# Mutating a minibinder against a bacterial helix-turn-helix regulator

The target is a bacterial transcriptional regulator of the helix-turn-helix family, or possibly one domain of it.

Target sequence: MPPVNDSPPETVPLLDLSEVLDALSDETRRRILLRLMGADFCCSSFQDLGPKTRLTYHFARLQHSGLIRVTKSGRRRILSLRGEEVEDRFPGVLRSVLESMTDADAAPTREARPATEI

Starting binder, 80 residues: QPFKKIDYSGMSKEELKKAFVELNELFMENREELVKDDGFLETAESLLKELKKKGVPQNYIIGAKGLILSFKEAREKAAQ

Co-folded model of the target and the binder:
Amino acid sequence: MPPVNDSPPETVPLLDLSEVLDALSDETRRRILLRLMGADFCCSSFQDLGPKTRLTYHFARLQHSGLIRVTKSGRRRILSLRGEEVEDRFPGVLRSVLESMTDADAAPTREARPATEI
Amino acid sequence: QPFKKIDYSGMSKEELKKAFVELNELFMENREELVKDDGFLETAESLLKELKKKGVPQNYIIGAKGLILSFKEAREKAAQ
Repeated sequence: MPPVNDSPPETVPLLDLSEVLDALSDETRRRILLRLMGADFCCSSFQDLGPKTRLTYHFARLQHSGLIRVTKSGRRRILSLRGEEVEDRFPGVLRSVLESMTDADAAPTREARPATEI
Repeated sequence: QPFKKIDYSGMSKEELKKAFVELNELFMENREELVKDDGFLETAESLLKELKKKGVPQNYIIGAKGLILSFKEAREKAAQ
């Protein structure tokens, strides 16, 4: 049974707008990033967002895009947001996307409430 | 015992930042218990209000809004 490539990603790629936008297109990845605003967490802190294999894919996509950094702390892998670097390179992009998720009008997709103007 | 509401009104910017990190970690470690507790939600909403009032950096405000969203989504899922 041949091993899958397990080289640790020690360097973070340069930020590219298209890669950042591609990473932001997925709802689960946006939820991961939202949790990382202001706090670092190990991978197990995201288990409620989906199966481990899908989360591992999402973490890899986020790391490849340069949006997150993965570091080891003892036996755990800690995810952190490259928030300052992303904001410096693309002002407002990440912040606006994540802020839109917290808007009360941004309820779960496919549900639209009739407007009641009073 | 229900989650006891915390009064953030006397806290400095730095105390509020620390309070957010602690509340966020508490939720992540105790999701099943805390999603049942209206006191936790009230506490998180109070913290968000104080973060905005004191002018804490935007990342903490967005993070606190994200905590409240995560709570509401987890509560909705648990009610099914």

The site includes the target's helical residues R31, L34, R35, D48 and R95 to D103, along with a loop from M37 to F41. The binder meets it with helices 1 and 3. All structures and binding effects here come from computation, so they are plausible estimates and not measurements.

Each variant is made from the best design so far, called the template. Mutations always refer to the binder.

## Variant 1: M28E

Is M28E predicted to bind more strongly than the template?

Prediction: No, far more weakly. In helix 1, M28 lies against the target's R35 and F41. With glutamate there, no reliable bound structure emerges. A negative charge might seem to suit the neighbouring arginine, and the contacts leave the loss unexplained.

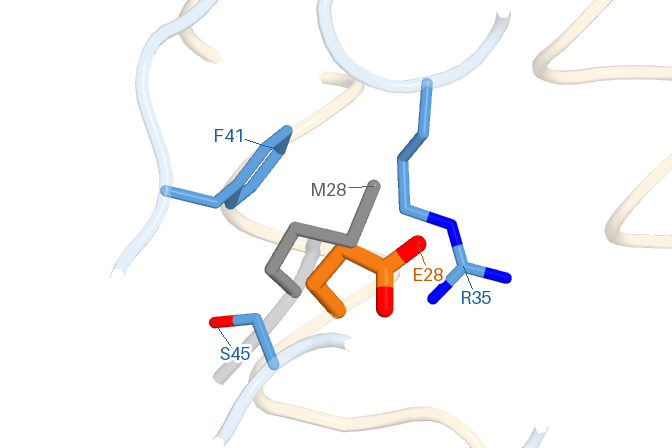
M28E near target R35, F41 and S45, with the old side chain gray, the new one orange and target residues blue. Throughout, dashed lines are the polar contacts of just the one model drawn; only those that persist from model to model count as bonds in the text.

## Variant 2: N24T and E73Q

Which way does predicted affinity move with N24T and E73Q?

Prediction: Sharply downward. In the template, N24 in helix 1 grazes target R35, A39 and F41, while E73 in helix 3 forms a salt bridge with target R31. The variant cannot be placed with confidence. Removing that charge may hurt, as may putting branched threonine in a helix, but the effects cannot be separated.

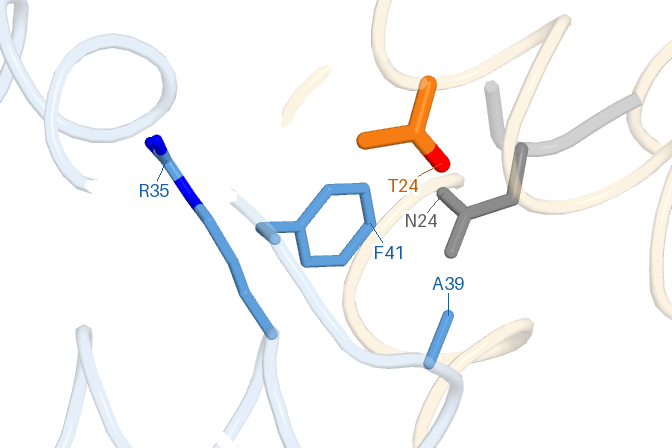
N24T near target R35, A39 and F41.

## Variant 3: N24S and M28E

State whether N24S with M28E is expected to favour binding.

Prediction: Strongly favourable. The smaller S24 brushes the target loop at G38, A39 and F41. E28 keeps methionine's contacts with target R35 and F41 and adds a salt bridge to R35, despite the like charge of target D48 nearby. Binder K65 also gains a salt bridge to target D103.

Since M28E alone does badly, serine may let the glutamate settle, although N24S is not tested alone. Both mutations enter the template.

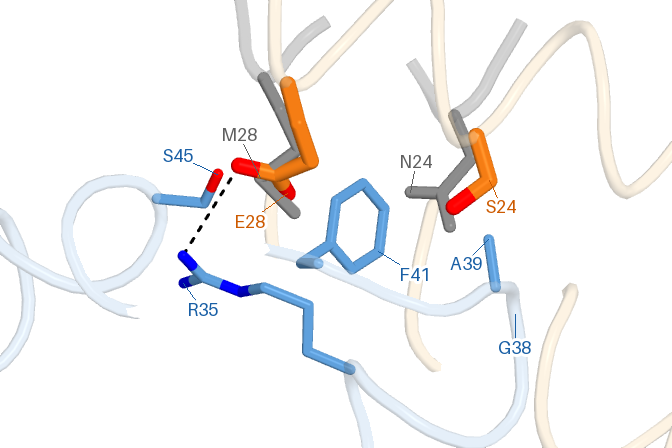
N24S and M28E near target R35, G38, A39 and F41.

## Variant 4: E25D

Does E25D leave predicted binding unchanged?

Prediction: No, binding drops steeply. E25, in helix 1, only skims target A39 and F41, yet the aspartate variant has no dependable pose. Aspartate keeps the charge but is shorter and less suited to helices, which may matter beside this loop.

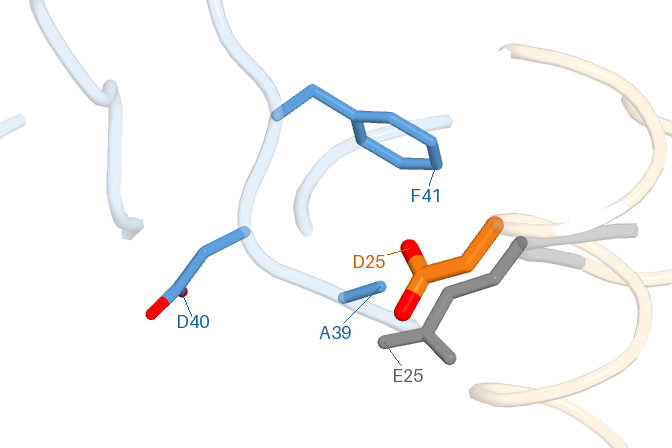
E25D near target A39, D40 and F41.

## Variant 5: E28D

Is binding expected to be enhanced by E28D?

Prediction: No, greatly diminished. E28 rests against target F41 and pairs with target R35, whereas D28 yields no trustworthy complex. With one methylene fewer, it probably cannot cover the same surface or place its charge as well.

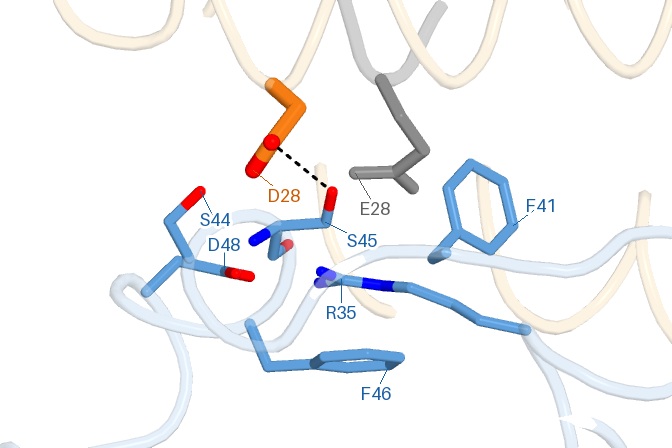
E28D near target R35, F41 and D48.

## Variant 6: E25Q and K65V

Are E25Q and K65V likely to make the binder stickier?

Prediction: No, likely far less sticky. In the template, E25 lightly touches target A39 and F41, and K65 in helix 3 contacts target T102 and pairs with D103. The variant finds no convincing placement. Valine lacks lysine's reach and charge, but this pair alone cannot show which mutation is responsible.

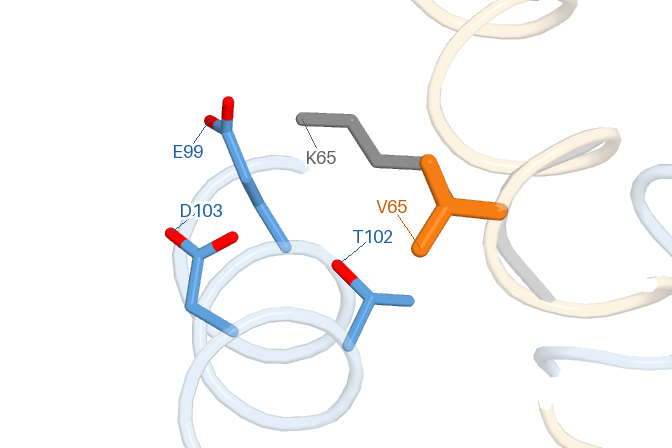
K65V near target E99, T102 and D103, with the variant laid onto the earlier design's pose.

## Variant 7: E25Q

Is E25Q alone predicted to bind more strongly than the template?

Prediction: Yes, more strongly. Q25 settles against target F41, which glutamate only grazes. Keeping the length while dropping the charge plausibly suits a loop that carries the acidic D40.

The result points to K65V as the liability in variant 6. However, the salt bridge from binder K65 to target D103 disappears here, so that particular pairing seems dispensable. E25Q joins the template.

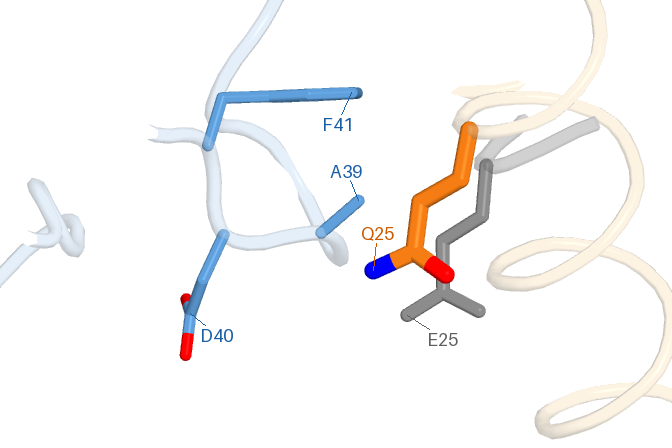
E25Q near target A39, D40 and F41.

## Variant 8: L69F

Which way does predicted affinity move with L69F?

Prediction: Far downward. L69, in helix 3, makes slight contact with target R31, L34 and M101. Phenylalanine presses against L34, M101 and T102. Elsewhere, binder F20 gains contact with target M37, while binder Y60 leaves target G38. The ring may disturb the fit in this template, but the contacts do not explain so large a drop.

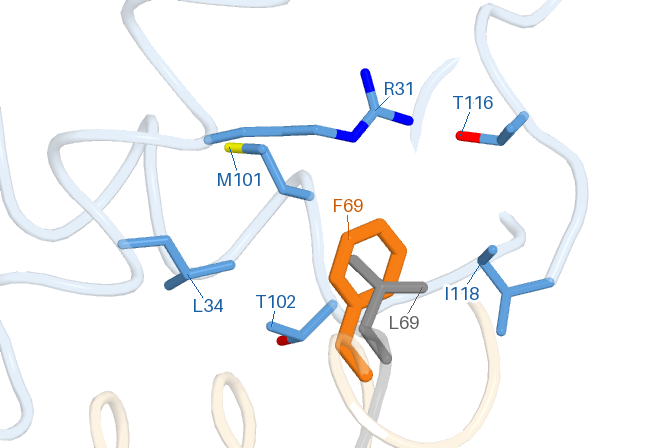
L69F near target R31, L34, M101 and T102.

## Variant 9: S70F

State whether S70F is expected to favour binding.

Prediction: Favourable. S70, in helix 3, hardly reaches target R35, whereas F70 lies against target R31, L34 and R35. A flat ring suits leucine and the long arginine side chains, and probably covers surface that serine leaves open. Binder Q25 also gains a hydrogen bond to the backbone of target D40. S70F joins the template.

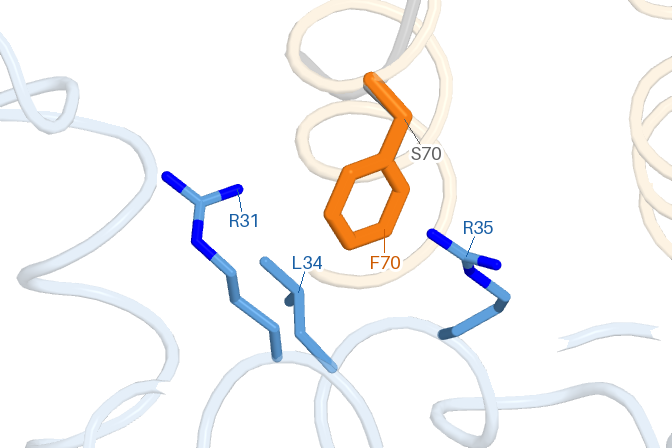
S70F near target R31, L34 and R35.

## Variant 10: E28H

Does E28H leave predicted binding unchanged?

Prediction: Yes, about unchanged. Histidine keeps the contacts with target R35 and F41. It gives up the salt bridge to R35 but also removes the like charge near target D48, and these effects may cancel. The template retains E28.

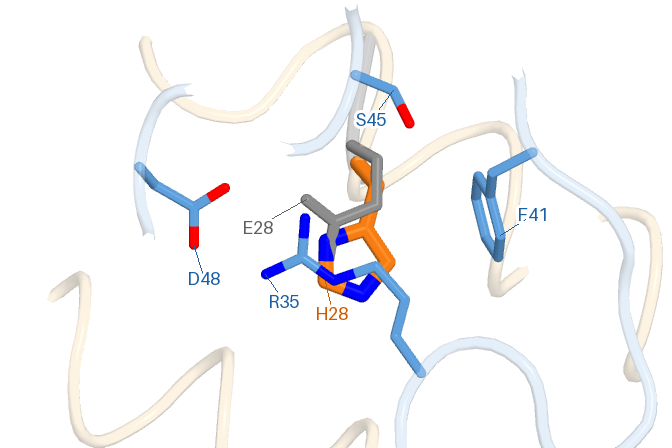
E28H near target R35, F41 and D48.

## Variant 11: E73D

Is binding expected to be enhanced by E73D?

Prediction: No, essentially unaltered. Both acids form the salt bridge with target R31, whose flexible side chain presumably accommodates the shorter partner. E73 stays.

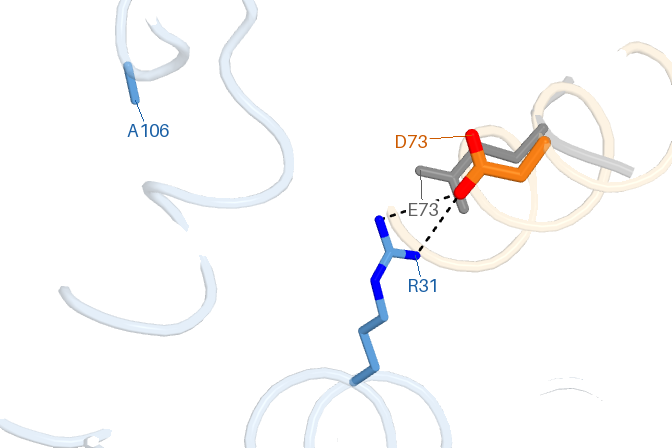
E73D near target R31.

## Variant 12: S24D

Is S24D likely to make the binder stickier?

Prediction: No, likely much less sticky. S24 skims target A39 and F41. Aspartate makes fuller contact with F41, but binder Q25 loses its hydrogen bond to the target's D40 backbone. A larger, charged side chain may unsettle the fit along this acidic loop.

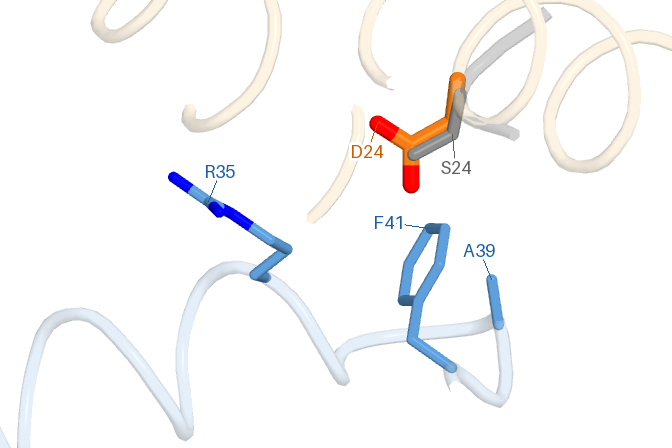
S24D near target R35, A39 and F41.

## Variant 13: F70L

Is F70L predicted to bind more strongly than the template?

Prediction: No, far more weakly. Leucine keeps contact with target R35 but loses the ring's hold on target R31 and L34. Binder Q25 loses its hydrogen bond, and binder R31 and N59 no longer nestle against target D48 and M37, respectively. Hydrophobicity alone seems insufficient without the ring's breadth.

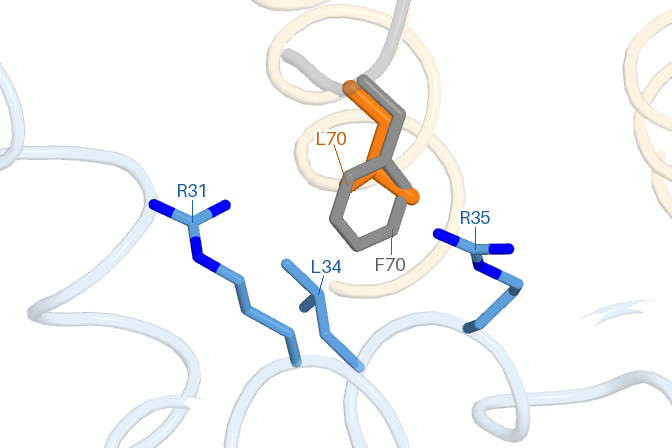
F70L near target R31, L34 and R35.

## Variant 14: Y60R and F70Y

Which way does predicted affinity move with Y60R and F70Y?

Prediction: Steeply downward. In helix 3, Y60 rests against target G38, and arginine instead hydrogen-bonds to that residue's backbone. Y70 keeps contact with target R35 but trades target R31 and L34 for a hydrogen bond to D48.

The binder shifts, Q25 loses its hold on the target loop, and E28 loses its close fit against target R35. The new polar contacts may favour a poorer position, though neither mutation is isolated.

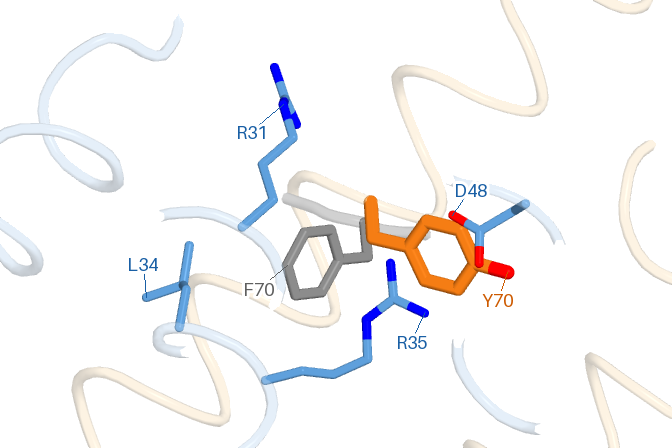
F70Y near target R31, L34, R35 and D48.

## Variant 15: S24Y and R31P

State whether S24Y with R31P is expected to favour binding.

Prediction: Strongly unfavourable. The binder adopts a different pose, with Y24 against target L17 and F90 and hydrogen-bonded to the P91 backbone, in place of serine's light touch on A39 and F41. Binder R31, in helix 1, pairs with target D48, but proline makes no stable target contact. Tyrosine's bulk or proline's disruption of the helix could each be responsible.

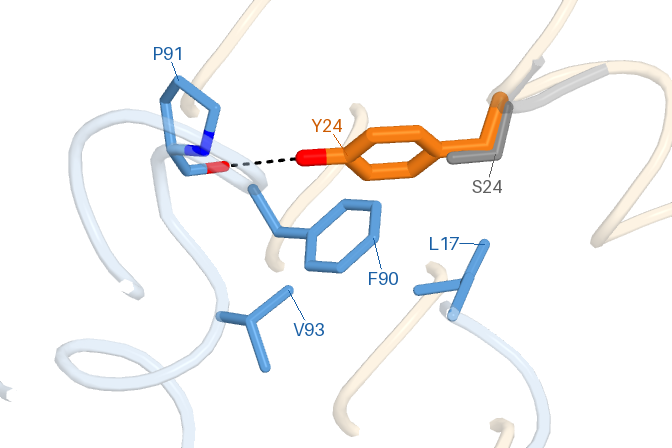
S24Y near target L17, F90 and P91, with the old binder laid onto the new pose.

## Variant 16: R31K and F70S

Do R31K and F70S leave predicted binding unchanged?

Prediction: No, binding falls greatly. Lysine preserves the salt bridge to target D48, though not arginine's close packing. S70 loses the ring's contacts with target R31, L34 and R35, and binder Q25 and Y60 lose contacts with the loop. Variant 9 suggests that removing the ring contributes, while lysine's share is unknown.

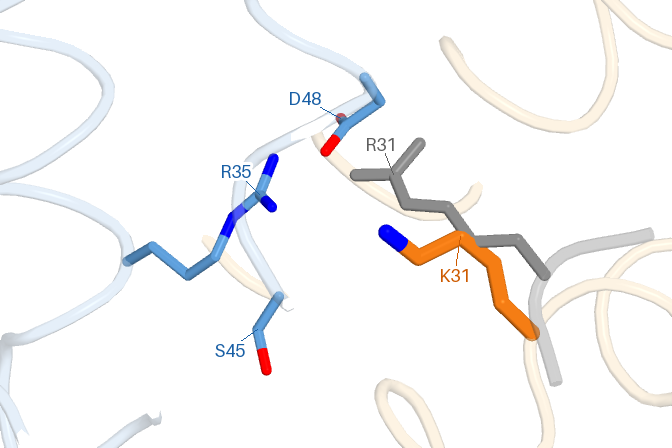
R31K near target R35, S45 and D48.

## Variant 17: F20H and L69F

Is binding expected to be enhanced by F20H with L69F?

Prediction: No, much the same. In helix 1, H20 keeps phenylalanine's contact with target G38 and adds a hydrogen bond to the M37 backbone. F69 lies against target R31, L34, M101 and T102, where leucine only brushes L34 and M101.

The contrast with variant 8 could reflect F20H, the F70 now present, or both. Neither new mutation is kept.

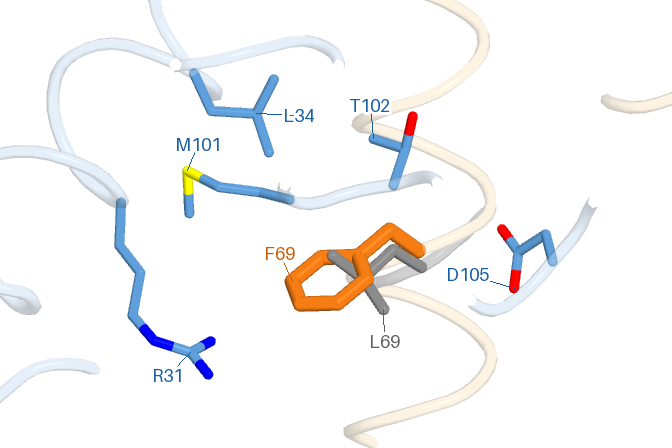
L69F near target R31, L34, M101 and T102.

## Variant 18: Q25S

Is Q25S likely to make the binder stickier?

Prediction: No, likely about unchanged. Serine loses the hydrogen bond to the target's D40 backbone and only grazes F41, while binder F70 loses contact with target R31. The contacts do not explain this tolerance, but being uncharged may matter more here than the hydrogen bond. Q25 stays.

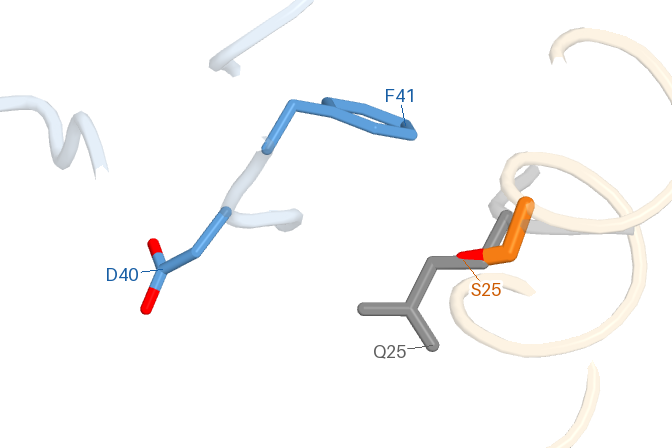
Q25S near target D40 and F41.

## The best design

The best design is variant 9, carrying N24S, E25Q, M28E and S70F. Its modelled interface is confident, and it is predicted to bind far better than the starting binder.

Final sequence: QPFKKIDYSGMSKEELKKAFVELSQLFEENREELVKDDGFLETAESLLKELKKKGVPQNYIIGAKGLILFFKEAREKAAQ

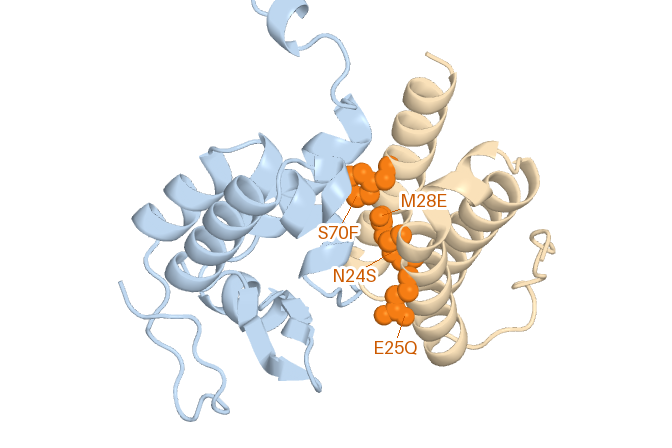
The final complex, with the target pale blue, the binder pale orange and side chains that differ from the start shown as orange spheres.

## What this target wants

On binder helix 1, the predictions favour small serine at 24 and uncharged glutamine or serine at 25, beside the target loop. With S24 present, position 28 takes glutamate or histidine against target R35 and F41. Binder R31 supplies a positive partner for target D48.

On helix 3, they favour phenylalanine at 70, across target R31, L34 and R35, and lysine over valine at 65, near target E99 and T102. Either acid at 73 serves target R31. Binder Q58, N59 and I62 also contact the target, with I62 against M37, R95, L98 and E99, but their alternatives are untested.

The predictions disfavour aspartate at 24, 25 or 28, and leucine or serine at 70. Phenylalanine at 69 brings no gain in either setting tried. Extra contacts deserve caution when they come with a shifted binder or a looser fit along the target loop.